Researcher: The target is a DUF4430 domain-containing protein from a Hadesarchaea archaeon: MIVAIAAAAAYQLGYTFGATEQIAGSVSICIIDIGTEENTVLKDENVKISEKTSVFKMLQRIADVEYQEYPGVGVYVTSIDNKAATESKWWIYQVNGVYPNVAADKYIVTDGDNIVWKYTSEWPTF

The starting minibinder is: GLYIEVTGPKEDSKEFFKELRKEVKKIKDKEARLEFSFLVPLMYQVYSGEDYDVYVEVDVKTEDGSYTLELELKNGYYTAKIYENN

Modeller: Every structure and effect here comes from computer prediction, not measurement.

Researcher: What about glutamate in place of binder Lys14 and alanine in place of Lys18? Both lysines, in helix 1, lie against target Trp123, and Lys14 hydrogen-bonds to its backbone and to Thr125.

Modeller: The design ranks lower. Both replacements still touch Trp123, but position 14 loses its hydrogen bonds, probably because glutamate cannot donate them as lysine does.

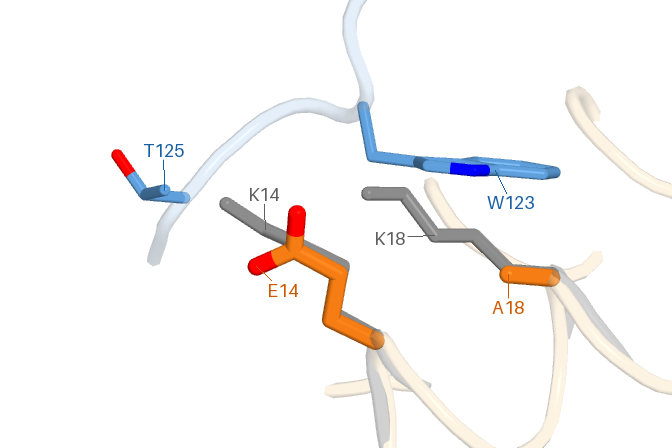
Swaps at Lys14 and Lys18 near Trp123 and Thr125, with the old binder laid onto the new pose, old side chains gray, new ones orange and target residues blue. Only one of the repeated predictions is pictured each time, with dashes for its possible hydrogen bonds; some don't hold up in repeat predictions, and the text doesn't count them.

Researcher: And proline in place of Phe38, with asparagine in place of Gly49? Phe38, in helix 2, covers target Tyr70, Tyr76 and Thr78; Gly49, in a loop, grazes target Asn101.

Modeller: This is predicted to be beneficial and becomes the running best. Pro38 keeps both tyrosines but loses Thr78, while Asn49 brushes Asn101 and target Phe126. The contacts don't explain the gain.

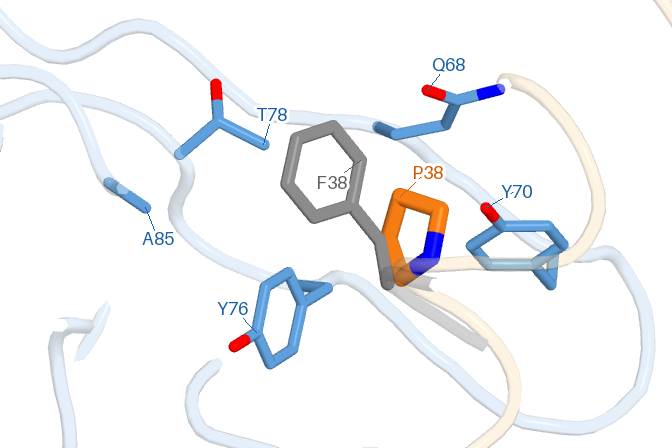
Proline in place of Phe38, near Tyr70, Tyr76 and Thr78.

Researcher: Suppose we put leucine in place of Phe17, threonine in place of Glu35 and arginine in place of Gln45? On the target, Phe17 touches Trp123, Glu35 hydrogen-bonds to Gln68 and Tyr70, and Gln45 meets Phe126 and hydrogen-bonds along Pro100 to Val102.

Modeller: That ranks far lower, and the binder cannot be placed reliably. Arginine may be too long for glutamine's backbone bonds, but any of the swaps could be responsible.

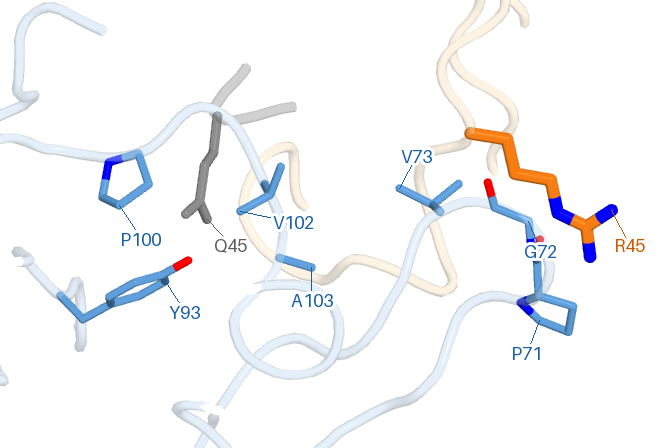
Arginine in place of Gln45, laid onto the earlier pose near Pro100 and Val102.

Researcher: How about phenylalanine in place of Pro41 and aspartate in place of Asn75? Pro41, in helix 2, touches only target Tyr76; Asn75 sits in a loop with no lasting target contact.

Modeller: The pair is expected to help, giving a new running best. Phe41 reaches target Tyr76, Trp90, Ile92, Trp123 and Phe126, and binder Asn49 gains a hydrogen bond to Phe126's backbone. Asp75 stays uninvolved, so filling this largely aromatic pocket is the likelier cause.

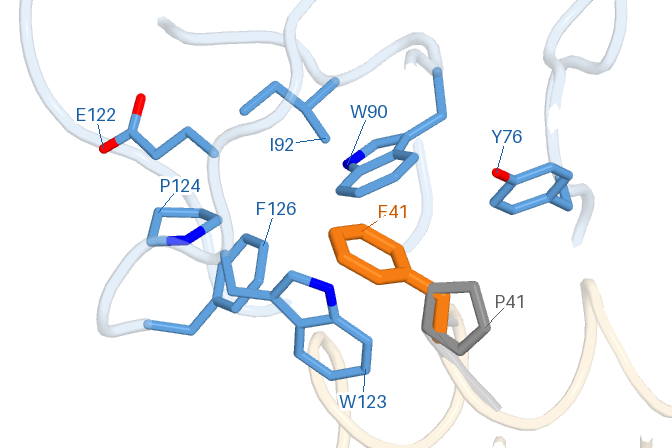
Phenylalanine in place of Pro41, among Tyr76, Trp90, Ile92, Trp123 and Phe126.

Researcher: What of leucine in place of both Lys14 and Phe41? Lys14 hydrogen-bonds to target Trp123, and Phe41 fills that pocket.

Modeller: The prediction is deleterious. Leu14 touches Trp123 without the bond, and Leu41 misses Ile92 and Phe126. Either loss could matter.

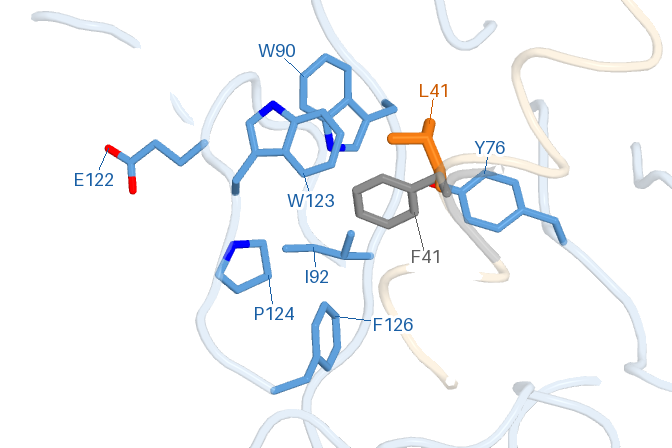
Leucine in place of Phe41, near Trp90, Ile92 and Phe126.

Researcher: And leucine in place of Phe41, the pocket residue, with phenylalanine in place of Leu42? Leu42 rests on target Tyr70, Val73 through Tyr76, and Ala103.

Modeller: This ranks far below the running best. Phe42 keeps the same partners, but Leu41 retains only Trp90 and Trp123. Perhaps the bulkier neighbour keeps it from settling into the pocket.

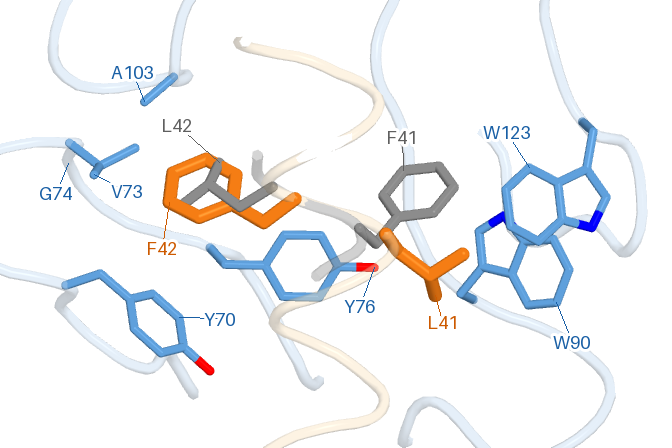
Swaps at Phe41 and Leu42, near Tyr70, Tyr76, Trp90 and Trp123.

Researcher: What about serine in place of Glu35, phenylalanine in place of Pro38 and leucine in place of Phe41? Glu35's backbone bonds to target Tyr70, Pro38 now touches only Tyr76, and Phe41 occupies the pocket.

Modeller: The design ranks higher, and all three swaps join the running best. Ser35 adds a side-chain hydrogen bond to Tyr70, and Phe38 spans target Tyr76, Thr78, Ala85 and Thr86. Leu41 now touches the whole pocket plus Pro124. Leucine's fit apparently depends on its neighbours, and removing proline may steady the helix, though no swap is isolated.

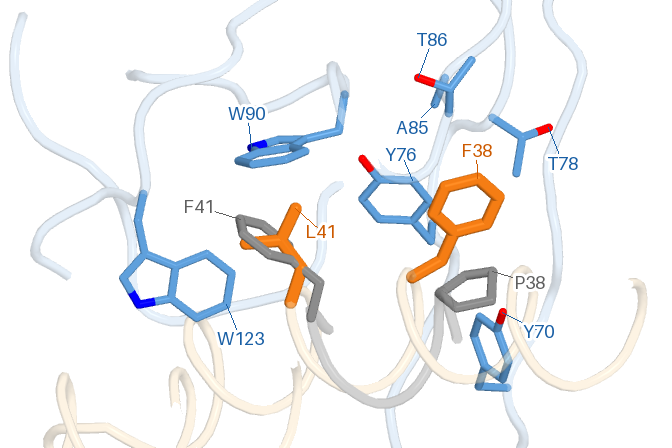
Swaps at Pro38 and Phe41, near Tyr76, Thr78, Trp90 and Trp123.

Researcher: How does isoleucine do in place of both Phe38 and Tyr47? Phe38 spans that patch beside target Tyr76; Tyr47, in helix 2, touches target Val73 and hydrogen-bonds to Gly72's backbone.

Modeller: It is expected to hurt badly. Ile38 loses Ala85 and Thr86, and Ile47 makes no lasting contact. Isoleucine probably lacks the rings' reach, and it has no hydroxyl to offer Gly72.

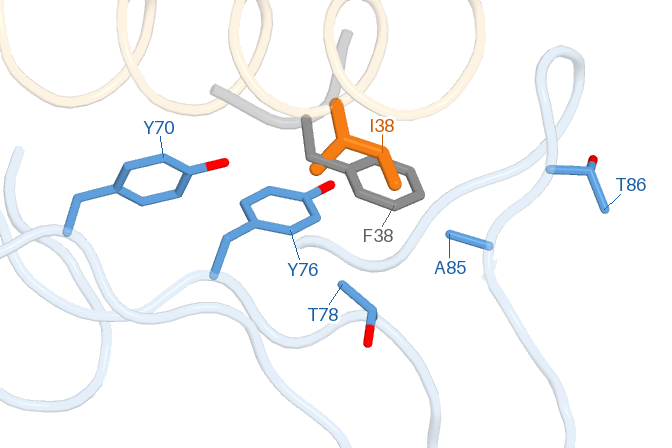
Isoleucine in place of Phe38, near Tyr76, Thr78, Ala85 and Thr86.

Researcher: And leucine in place of Lys14, with methionine in place of Leu41? Lys14 hydrogen-bonds to target Trp123 and Thr125, and Leu41 fills the pocket.

Modeller: Together they rank lower. Leu14 forms neither bond, and Met41 loses target Ile92, Pro124 and Phe126. Hydrophobicity alone seems insufficient at these sites.

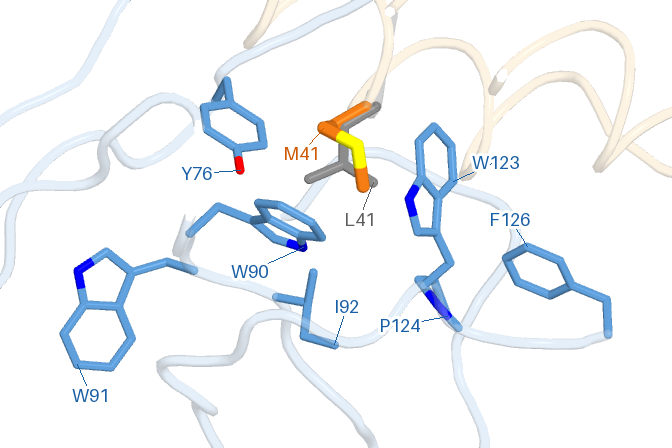
Methionine in place of Leu41, near Ile92, Pro124 and Phe126.

Researcher: Take phenylalanine in place of Leu42, leucine in place of Val46 and asparagine in place of Val56. Leu42 touches target Val73, Gly74, Tyr76 and Ala103; Val46, in helix 2, meets target Val102; Val56, in strand 2, skims Gly72 and Val73.

Modeller: That is predicted to be deleterious. Phe42 adds target Tyr70 and Val75, and the other two keep their partners, but binder Leu41 loses Tyr76 and Ile92. Again, a ring at 42 may unseat its neighbour.

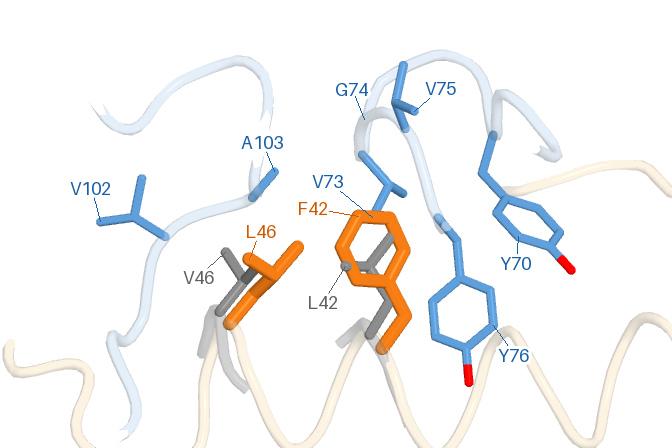
Swaps at Leu42 and Val46, near Val73, Tyr76 and Val102.

Researcher: What about tyrosine in place of Val46 and leucine in place of Asn49? Val46 touches target Val102, while Asn49 hydrogen-bonds to target Asn101 and Phe126's backbone.

Modeller: The ranking falls sharply. Tyr46 finds no new partner for its bulk, and Leu49 only grazes Asn101. Losing the amide's hydrogen bonds probably contributes.

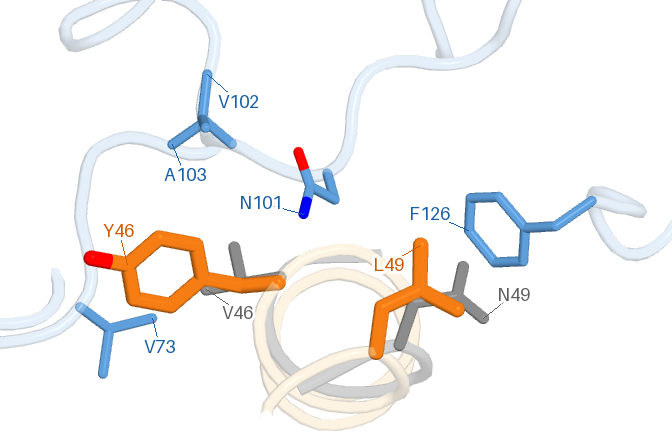
Swaps at Val46 and Asn49, near Asn101, Val102 and Phe126.

Researcher: And serine in place of Lys25, with leucine in place of both Phe38 and Val40? Lys25, in helix 1, and Val40, in helix 2, just brush target Glu87 and Trp123 respectively; Phe38 covers its usual patch.

Modeller: These are expected to hurt. Ser25 and Leu40 have no lasting contacts, Leu38 gives up target Thr78 and Thr86, and binder Leu41 loses Tyr76 and Ile92. The ring at 38 may help seat Leu41.

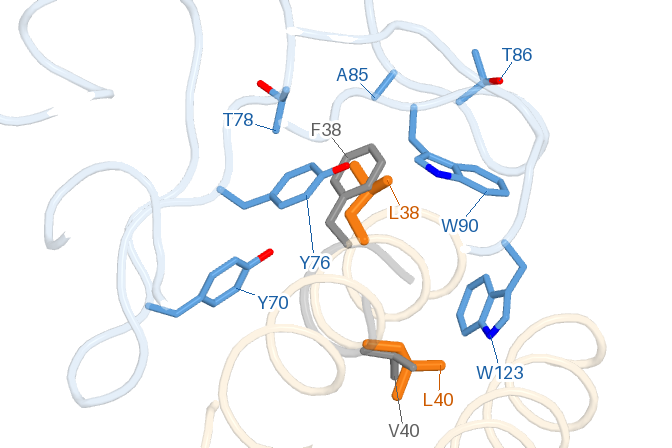
Swaps at Phe38 and Val40, near Tyr76, Thr78, Thr86 and Trp123.

Researcher: Suppose glutamate goes in place of Leu42 and leucine in place of Tyr47? Both old residues touch target Val73; Leu42 also meets Gly74, Tyr76 and Ala103, and Tyr47 bonds to Gly72.

Modeller: The design ranks lower. Glu42 keeps only Val73 and Tyr76, and Leu47 loses steady contact. A charge likely suits this nonpolar surface poorly, and the Gly72 bond is gone too.

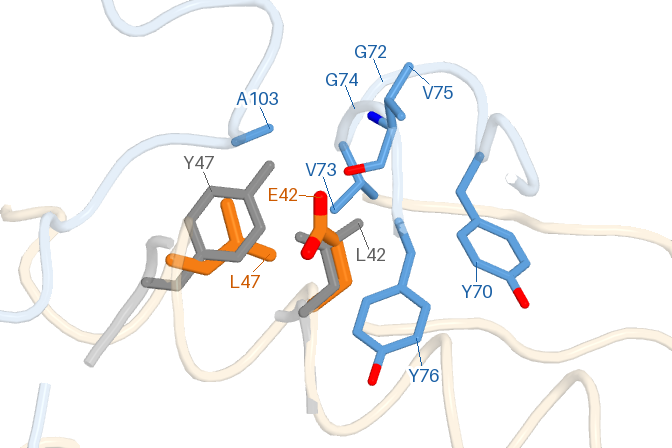
Swaps at Leu42 and Tyr47, near Gly72, Val73 and Tyr76.

Researcher: How about lysine in place of Arg21, histidine in place of Arg33 and tryptophan in place of Asn49? Arg21, in helix 1, bonds to target Glu87's backbone and lies against Trp90 and Trp123. Arg33, in helix 2, forms a salt bridge with Glu87, and Asn49 bonds to Asn101 and Phe126.

Modeller: The predicted effect is deleterious. Lys21 preserves arginine's contacts, but His33 trades the salt bridge for a hydrogen bond, and Trp49 touches its partners without bonding. Those two changes seem the likelier causes.

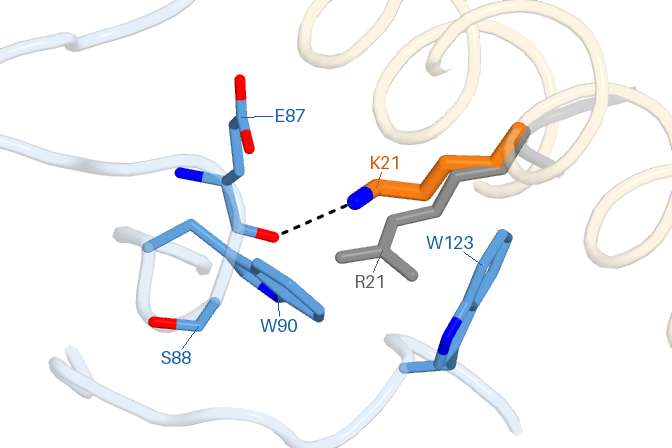
Lysine in place of Arg21, near Glu87, Trp90 and Trp123.

Researcher: And asparagine in place of both Phe17 and Gln45, with methionine in place of Phe38? Phe17 now only skims target Trp123, Gln45 bonds along target Pro100 to Val102, and Phe38 reaches from Tyr76 to Thr86.

Modeller: This ranks much lower. Asn17 still skims Trp123, Met38 loses Thr86, and Asn45 bonds only to Pro100. One carbon shorter than glutamine, it probably cannot bridge the loop. The loss of binder Phe17's bulk might also loosen the fold.

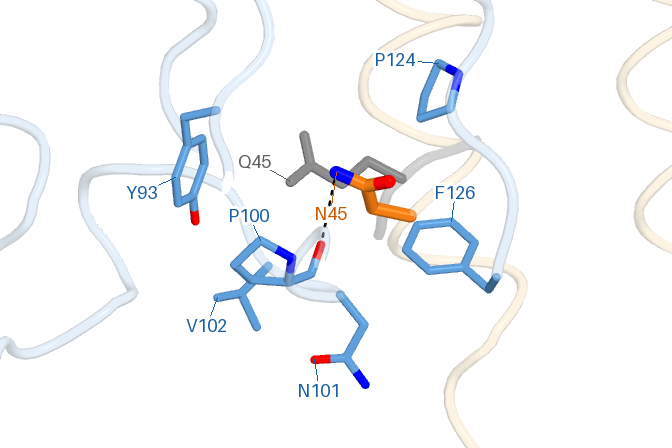
Asparagine in place of Gln45, near Pro100, Asn101 and Val102.

Researcher: What of asparagine in place of Arg21 and lysine in place of Val58? Arg21 links target Glu87, Trp90 and Trp123; Val58, in strand 2, touches target Tyr70.

Modeller: That is expected to hurt considerably. Asn21 keeps only Trp123, presumably being too short for the rest. Lys58 still meets Tyr70, but binder Ser35 loses its side-chain bond there.

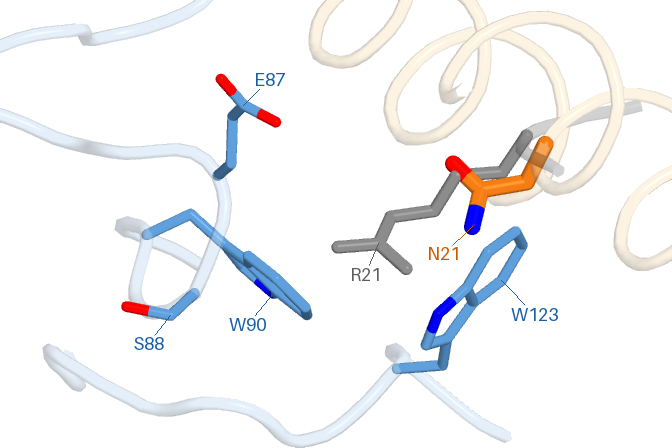
Asparagine in place of Arg21, near Glu87, Trp90 and Trp123.

Researcher: Consider tryptophan in place of Phe17, lysine in place of Leu34 and methionine in place of Val46. Phe17 grazes target Trp123, Leu34 in helix 2 touches Thr86, and Val46 meets Val102.

Modeller: It ranks below the running best. Met46 adds target Val73 and Asn101, but Trp17 has no lasting contact, Lys34 leaves Thr86, and binder Lys14 loses Trp123 and its Thr125 bond. Those losses may outweigh the gain.

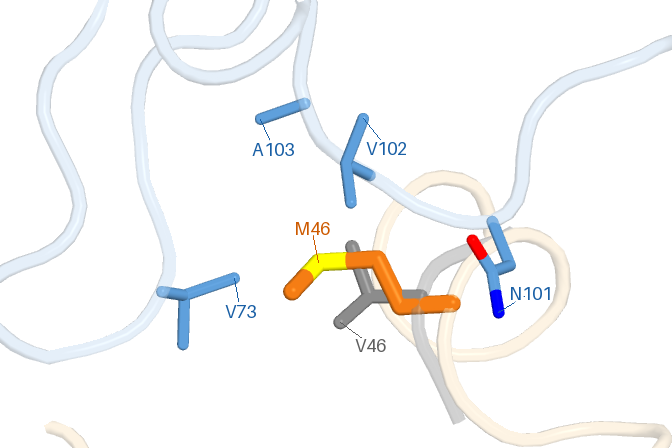
Methionine in place of Val46, near Val73, Asn101 and Val102.

Researcher: And leucine in place of Arg21, with serine in place of Asn49? Arg21 bonds to target Glu87 beside Trp90 and Trp123; Asn49 bonds to Asn101 and Phe126.

Modeller: The pair is predicted to be deleterious. Leu21 retains only Trp123, and Ser49 only the Asn101 bond. Both probably lack the reach to join their partners, and leucine's side chain cannot hydrogen-bond.

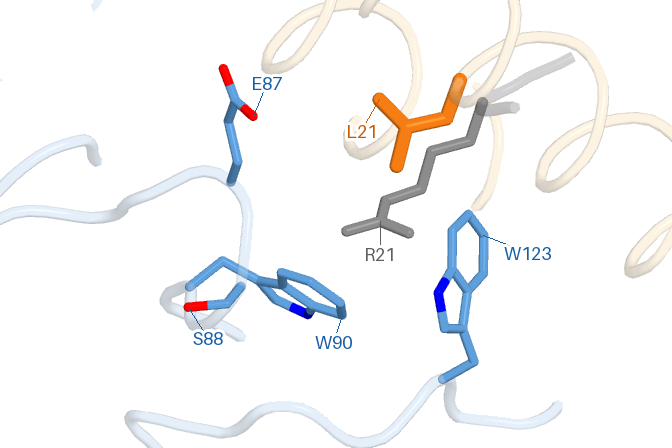
Leucine in place of Arg21, near Glu87, Trp90 and Trp123.

Researcher: Which design is best overall?

Modeller: The one carrying Ser35, Leu41, Asn49 and Asp75, with Phe38 restored. It ranks far above the start, with a confidently predicted interface: GLYIEVTGPKEDSKEFFKELRKEVKKIKDKEARLSFSFLVLLMYQVYSNEDYDVYVEVDVKTEDGSYTLELELKDGYYTAKIYENN

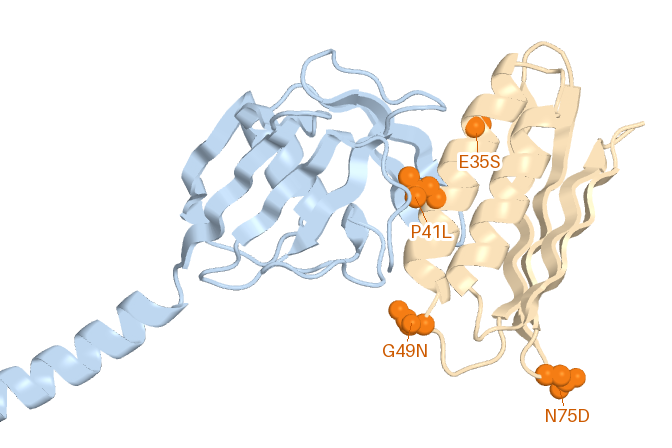
The final complex, target pale blue and binder pale orange, with side chains that differ from the start as orange spheres.

Researcher: So what does this target want from a binder?

Modeller: The predictions favor a helix with a hydrophobic centre: leucine or phenylalanine at binder position 41, depending on its neighbours, in the pocket around target Trp90 and Trp123; phenylalanine at 38 over target Tyr76; and leucine at 42 against target Val73. Binder Tyr44, never swapped, also lies against Trp123 and Phe126.

Around that centre they favor polar groups with the right reach. Binder Gln45 and Asn49 bond to the target loop around Asn101, Tyr47 to Gly72, and Ser35 to Tyr70. Long, positive side chains at binder positions 14, 21 and 33 meet target Trp123, Thr125 and Glu87.

Since the swaps came in groups, individual preferences remain inferences. Still, the predictions argue against bulk or negative charge at 42, larger residues at 46, shorter ones at 21 or 45, and trading hydrogen-bonding side chains at 14, 47 or 49 for purely hydrophobic ones.